A binder at this site has to cover a group of hydrophobic side chains, contributed by helices and strands, while accommodating the charged and polar residues among and around them. Burying hydrocarbon generally pays, but burying a charge without a partner is costly. The target is an antibiotic biosynthesis monooxygenase from Pseudomonadota, and the binder is a nanobody.

Target sequence: MSQPTTRRSIYRIDRFNVPAKALAAFMERLHLTQRLLDKLPGCRQNLVLTQPDLAGEYNVMTVVEWSHESHFAAAKAVMQARYAQERFDPAAFMQQLGVQADLGTYRHV

Starting nanobody: DVQLVESGGGLVQAGGSLRLSCAASGFTFSDYNLYWGRQAPGKGREWVSGIFAIGGNTAYASSVKGRFTISRDNAKNTLYLQMNNLKPEDTALYYCARADFLIYDQLKYWGQGTQVTVSS

A model of the two together, with the target as the first chain:
């Protein structure tokens, strides 16, 4: 018997420590990015979350489910090409804003 | 097995030039955006320049724009930084870096660096 299709999903779960002075600029780019992902094939879930009553480190989280690894690979290629066209460098952007990240890829157990 | 090895640093007088190299191994070089960063004594790491895998577009920190040129040779798996009109404030440990592109990026792999010292 084949596994349910949700068991082939991969989940990108990213946590961000965004300094208060950088929050507006980071969230503007994050919303633009997440809206683009939402339109791509295989994107099932797309969550932008905040940690209420923050006293600690990570204040922003994104959760994106891709129905299959091939859809995530295609999404990476689309976004990489778009960033090159825009002359947008996400690593430089995060470094310049002082944003630290924990970038993770997860699968069903 | 990702390796990044910088070379070409040294002591140079202000106004002089140096060319840094970064030899890369353990990954498909042409697939990745690549970066130069630097760290001056007692300071945090500073992003200096980046070069895209797709299209070869380049970007520079404002402090080096017009003076530094990043380039890559995919056949030799080597990243370069041509530094012209060097200033004492360019004195730093220079390192190359790679991110894993996961749509959001963070620099993850670093070389050990090559020292650049600019005397007045």
């Amino acid at each position: 018997m084949s596994q349910p299709t949700t068991r082939r999903s991969i989940y990108r779960i990213d946590r961000f420590n965004v300094p208060a002075k950088a929050l507006a600029a980071f969230m503007e780019r994050l919303h633009l990015t997440q809206r683009l992902l939402d339109k791509l094939p295989g994107c099932r879930q797309n969550l932008v979350l905040t940690q209420p009553d923050l006293a600690g480190e990570y204040n922003v989280m994104t959760v994106v489910e891709w129905s299959h690894e091939s859809h995530f690979a295609a999404a990476k290629a689309v976004m990489q090409a778009r960033y090159a066209q825009e002359r947008f460098d996400p690593a430089a952007f995060m470094q310049q804003l002082g944003v630290q990240a924990d970038l993770g890829t997860y699968r069903h157990v | 097995d990702v390796q990044l090895v910088e070379s070409g640093g040294g002591l140079v007088q202000a106004g002089g030039s140096l060319r840094l190299s970064c030899a890369a191994s353990g990954f498909t070089f042409s697939d990745y955006n690549l970066y130069w960063g630097r760290q001056a004594p007692g300071k945090g790491r500073e992003w200096v320049s980046g070069i895209f895998a797709i299209g070869g577009n380049t970007a520079y920190a404002s402090s080096v724009k017009g003076r530094f040129t990043i380039s890559r040779d995919n056949a030799k798996n080597t990243l370069y930084l041509q530094m012209n009109n060097l200033k004492p404030e360019d004195t730093a440990l220079y390192y190359c870096a790679r991110a894993d592109f996961l749509i959001y990026d963070q620099l993850k792999y670093w070389g050990q660096g090559t020292q650049v010292t600019v005397s007045s």

Every structure here, and every gain, loss or tie, is computed rather than measured. Numbering runs sequentially along each chain and follows no antibody scheme. Each design is made from and compared with the best so far, which I call the template.

## Design 1: I103V and Y104R

With I103V and Y104R, predicted binding suffers badly. In the template's CDR3, I103 lies against target L37, A75, K76 and M79, while Y104 contacts target F16, L30, T33 and Q34 and hydrogen-bonds to Q34. The variant cannot be placed reliably, so its contacts are unknown. A shorter side chain and a new charge both seem poor matches for this largely nonpolar surface, and neither is kept.

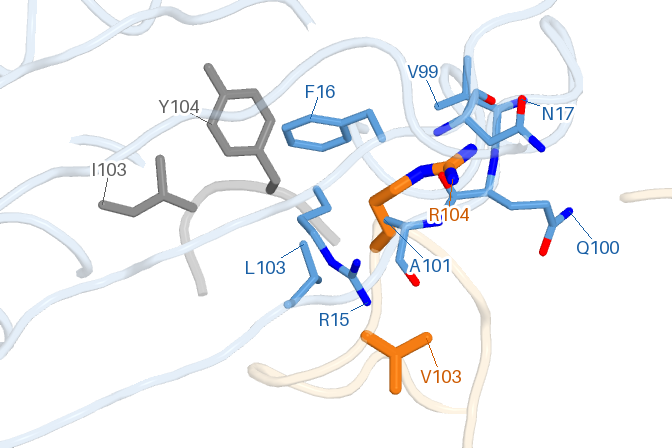
Y104R and I103V laid onto the earlier design's pose, with old side chains gray, new ones orange, and target residues including F16, A101 and L103 blue. Dashes in these pictures mark polar contacts in a single prediction; a bond that most other predictions lack is treated as absent in the text.

## Design 2: F52M and D105G

The variant carrying F52M and D105G is predicted to bind far more strongly than the template. In CDR2, F52 touched target Y83, A84, R87, F88 and D89, and the more flexible methionine keeps the last three. In CDR3, D105 rested against target P90 and A91, which glycine only grazes. Binder Y104 gains contact with target M94 and L103, and binder N57 with target R87, although a few other CDR3 contacts lapse.

My guess is that removing a carboxylate from nonpolar surroundings lets the loop settle, but either substitution could be responsible. Both enter the template.

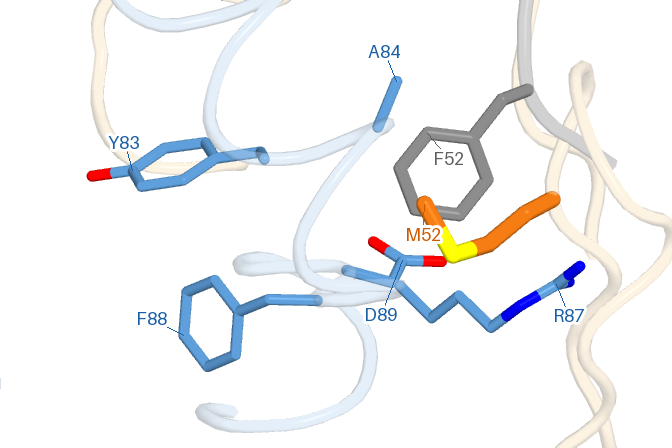
F52M beside target Y83, A84, R87, F88 and D89.

## Design 3: L102D

Here's my read on L102D: a predicted gain in affinity. The CDR3 leucine lay against target R12, F72 and L103, with a backbone hydrogen bond to R12. Aspartate trades these for a salt bridge to R12. Neighboring binder I103 also gains a backbone hydrogen bond to target Y83, while the loop sheds a little packing. Pairing with the arginine's charge appears to be worth more than covering it with hydrocarbon, and L102D is carried forward.

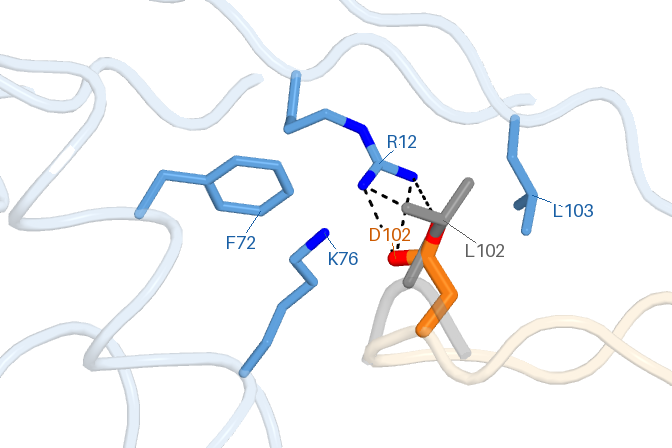
L102D with target R12, F72, K76 and L103.

## Design 4: F101W, I103T and Y104E

Together, F101W, I103T and Y104E are strongly unfavorable for modelled binding. Tryptophan keeps the contact with target Q80 and adds K76 and A77, but threonine and glutamate lose the hydrophobic packing of their predecessors and scarcely reach the target. Binder D102 also switches its salt bridge from target R12 to K76. The likely problem is two polar side chains where the surface suits hydrophobic ones. The template stands.

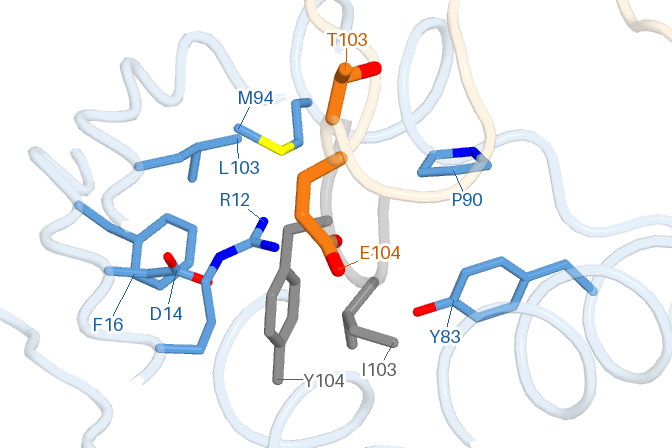
Y104E and I103T with target residues including R12, D14, F16, M94 and L103.

## Design 5: Y35L

As for Y35L, computed binding falls sharply. This CDR1 tyrosine hydrogen-bonds to target D89 and lies against D89 and A91. Leucine cannot make that bond and may be an awkward neighbor for a carboxylate. However, the variant has no trustworthy pose, so the contacts cannot establish the cause. The template keeps Y35.

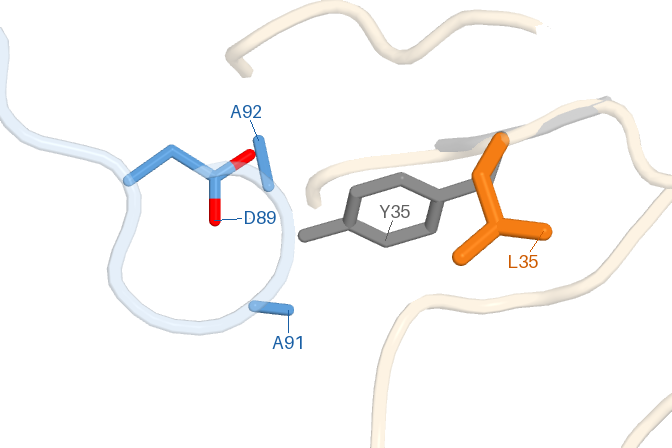
Y35L laid onto the earlier design's pose, near target D89, A91 and A92.

## Design 6: M52F, D102L and Y104D

The M52F, D102L and Y104D variant is expected to bind much more weakly than the template. Two substitutions restore starting residues, one at the expense of the salt bridge to target R12. The third puts a short acid in place of the ring that met target F16, L30, T33 and M94. No dependable pose emerges, and any of the three could contribute. All are dropped.

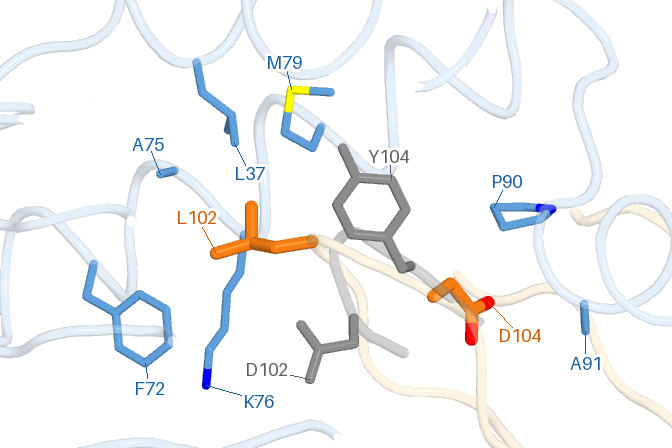
Y104D and D102L with target residues including L37, F72, M79 and P90.

## Design 7: A59S

My read on A59S is probably no real difference in predicted affinity. Alanine at this CDR2 position only brushes target A92 and Q96, and serine does the same. An added hydroxyl at the edge of the interface presumably stays in water, gaining and costing little. The template retains alanine.

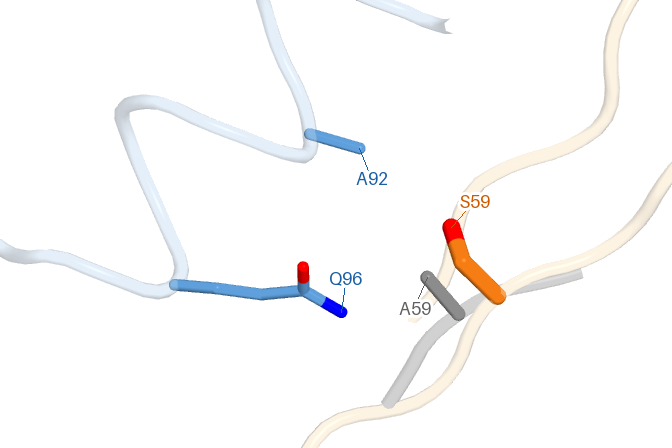
A59S near target A92 and Q96.

## Design 8: N33H, N57M and Y104I

The combination of N33H, N57M and Y104I is very unfavorable for predicted binding. In the template, N33 of CDR1 hydrogen-bonds to target D89, N57 of CDR2 touches target R87, and Y104 hydrogen-bonds to target Q34. Isoleucine is hydrophobic but lacks tyrosine's reach and hydroxyl, and histidine changes the geometry offered to D89. Without a reliable model of the complex, these remain possibilities. None is kept.

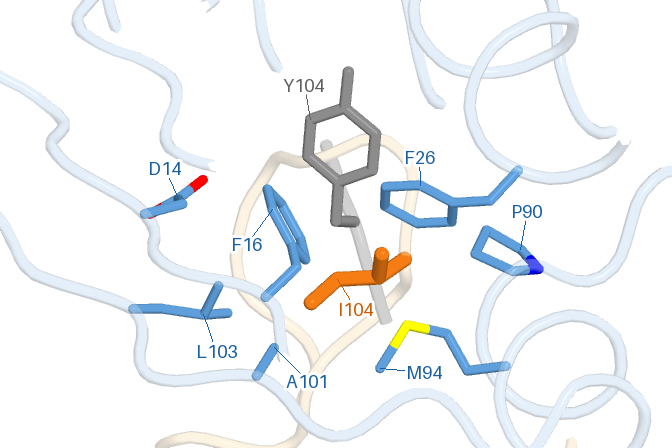
Y104I with target residues including F16, F26, M94 and L103.

## Design 9: D102S and G105M

On D102S with G105M, predicted binding suffers heavily. Serine still hydrogen-bonds to target R12, but the charge pairing is gone. Methionine presses against target P90 and A91, where glycine made little contact. A weaker attraction to R12, a loop that needs glycine's small size or flexibility, or both could explain the loss. Added contact alone is no guarantee of a gain, and the template stays.

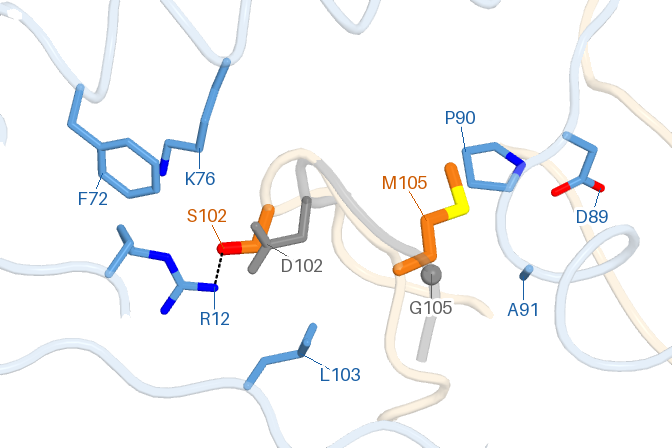
D102S and G105M with target residues including R12, P90 and A91.

## Design 10: M52T and N57Q

With M52T and N57Q, the nanobody is modelled as binding less strongly than the template. Methionine spanned target R87, F88 and D89, whereas the shorter, branched threonine reaches only D89. Glutamine touches target R87 as asparagine did. Reduced coverage of this target loop is the simplest explanation, though the substitutions are not separated. Neither is adopted.

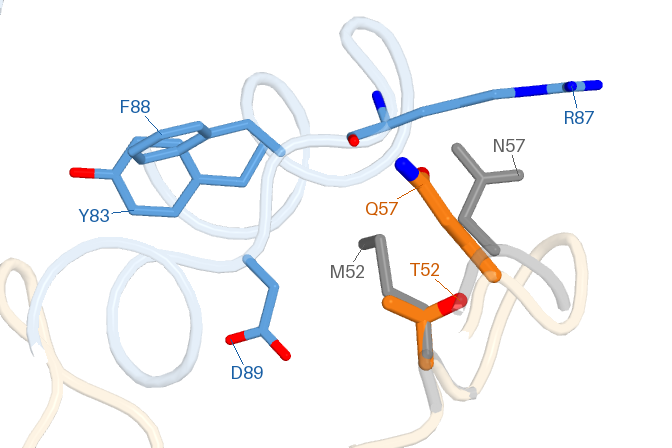
M52T and N57Q beside target Y83, R87, F88 and D89.

## Design 11: M52R and A59Q

I read M52R with A59Q as a large loss in predicted affinity. Arginine replaces methionine's loop packing with a salt bridge to target D89, hydrogen bonds to Q80 and the F88 backbone, and contact with Y83 and A84. Glutamine hydrogen-bonds to the backbone of target R87, where alanine had only skimmed A92 and Q96.

These new contacts don't explain the result. Stripping water from the polar groups may cost more than they return, and binder Y104 also loses contact with target M94. The template is unchanged.

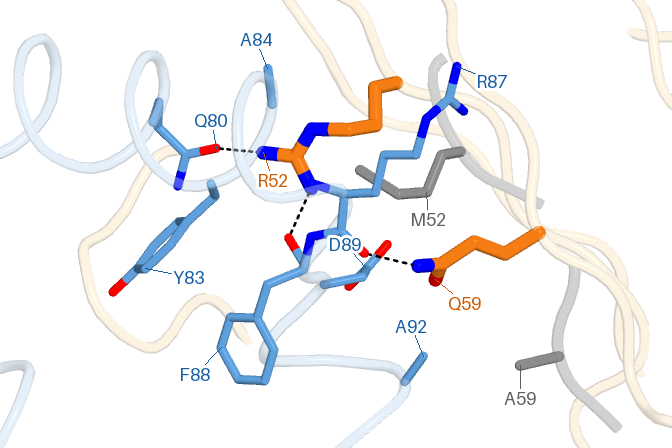
M52R and A59Q with target residues including Q80, R87, F88 and D89.

## Design 12: M52S, I103W and Y104M

M52S, I103W and Y104M are jointly very unfavorable for computed binding. The variant has no convincing placement, so I can only reason from the template. Serine may be too short to span target R87 to D89, tryptophan may crowd the space by target L37 and M79, and methionine lacks the hydroxyl that tyrosine offers target Q34. None goes forward.

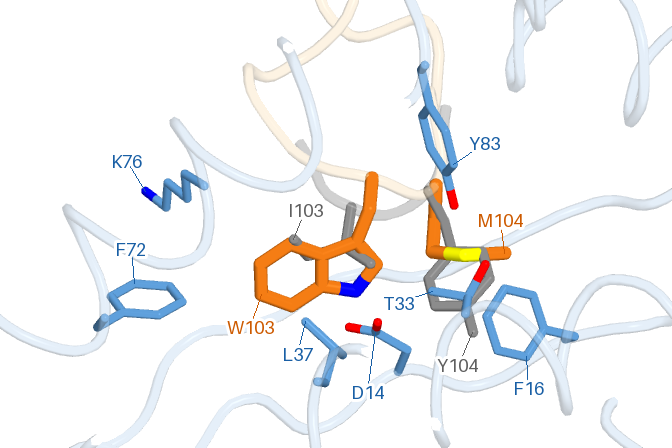
I103W and Y104M with target residues including F16, T33, L37 and F72.

## Design 13: I103F and Y104F

In the case of I103F with Y104F, predicted binding declines. Binder F103 keeps isoleucine's contacts and adds target F72 and A75. Binder F104 keeps tyrosine's packing and adds target F26 and R29, but loses the hydrogen bond to Q34. Since packing broadens at both positions, I suspect the missing hydroxyl, although a paired change cannot prove it. The pair is set aside.

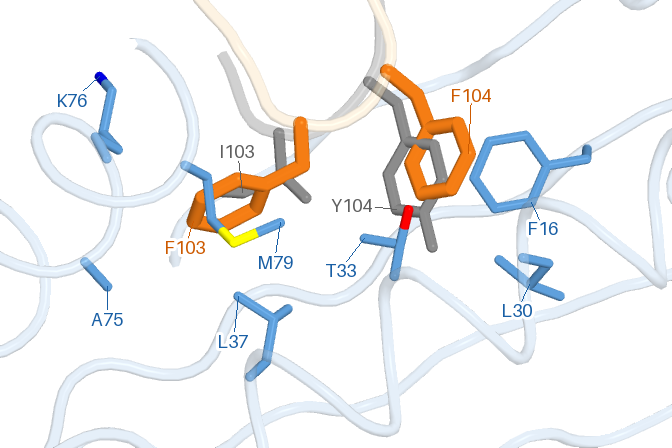
Y104F and I103F with target residues including F16, L30, L37 and M79.

## Design 14: N33R

The N33R variant is predicted to bind far less strongly than the template. Asparagine hydrogen-bonded to target D89, but arginine lies against target P90 and forms no salt bridge with that acid. Binder M52 also loses target R87, F88 and D89 and touches A84 instead. Arginine seems too long for the available geometry, so an opposite charge nearby is not enough. Binder N33 stays.

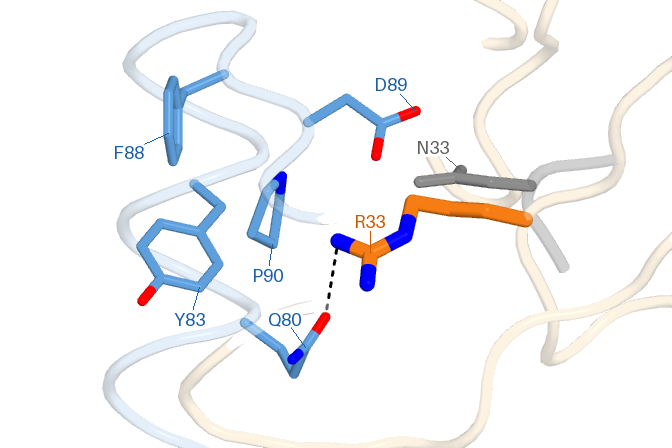
N33R with target Q80, Y83, F88, D89 and P90.

## Design 15: M52F, I54V and Y104F

My take on M52F, I54V and Y104F is a steep drop in expected affinity. In CDR2, F52 still meets target R87, F88 and D89, and V54 still meets A84. Binder F104 retains its hydrophobic neighbors but again lacks the bond to target Q34. That points to the hydroxyl once more, though the contacts hardly account for so large a drop, and the CDR2 substitutions may add to it. The template holds.

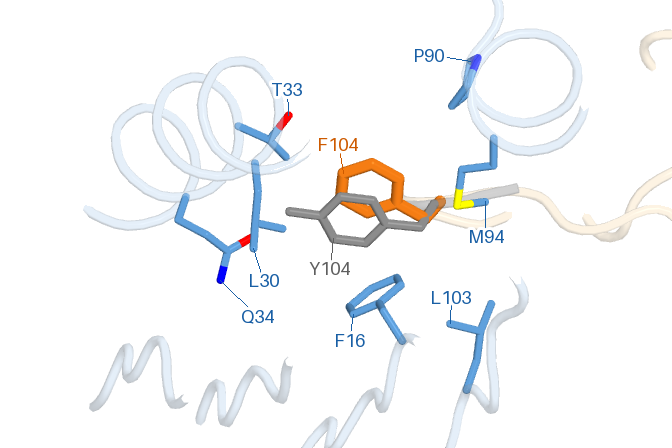
Y104F with target residues including F16, L30, T33, Q34 and M94.

## Design 16: Y35N, F101P and I103F

Taken together, Y35N, F101P and I103F are favorable for predicted binding. Binder F103 keeps target L37, K76 and M79 and its backbone hydrogen bond to Y83, and adds W66, F72 and A75. Proline preserves the contact with target Q80 and may stiffen CDR3. Binder Y104 gains contact with target L103 and a hydrogen bond to the L30 backbone.

Binder N35 makes no lasting contact, so the bond from Y35 to target D89 is dispensable in this setting. Fuller aromatic packing is a plausible source of the gain, but no substitution is isolated. All three are carried forward.

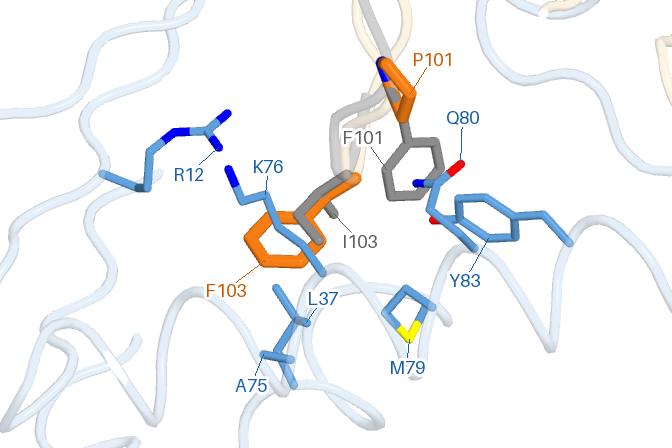
I103F and F101P with target residues including L37, A75, M79, Q80 and Y83.

## The best design and what the target wants

Design 16 is the best overall and is predicted to bind far better than the start, with a confidently modelled interface. It carries Y35N, F52M, F101P, L102D, I103F and D105G.

Final sequence: DVQLVESGGGLVQAGGSLRLSCAASGFTFSDYNLNWGRQAPGKGREWVSGIMAIGGNTAYASSVKGRFTISRDNAKNTLYLQMNNLKPEDTALYYCARADPDFYGQLKYWGQGTQVTVSS

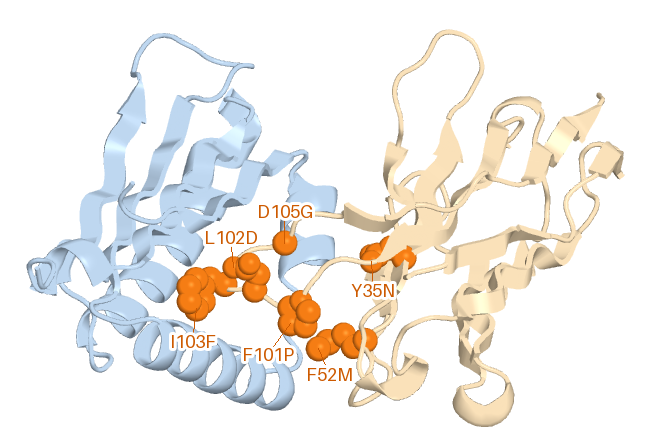
The whole final complex, with the target pale blue, the binder pale orange, and side chains that differ from the start as orange spheres.

The predictions favor an interface carried mainly by CDR3. Binder position 102 suits an acid that pairs with target R12, the only gain traced to a single substitution. Position 103 suits a substantial hydrophobic side chain against target L37 and M79, with phenylalanine also reaching W66 and F72. Position 104 suits tyrosine, which combines a ring for target F16, L30 and M94 with a hydrogen bond to Q34. Every design replacing it fares worse, though always alongside other changes. The best design flanks these residues with proline at 101 and glycine at 105.

At the target's R87 to D89 loop, the predictions favor a compact hydrogen-bonding asparagine at binder position 33 and a flexible, nonpolar methionine at 52, while position 59 accepts alanine or serine. They argue against arginine at 33 and leucine at 35 and, from combined substitutions, against a charge at 104, bulk at 105, and arginine or short polar residues at 52.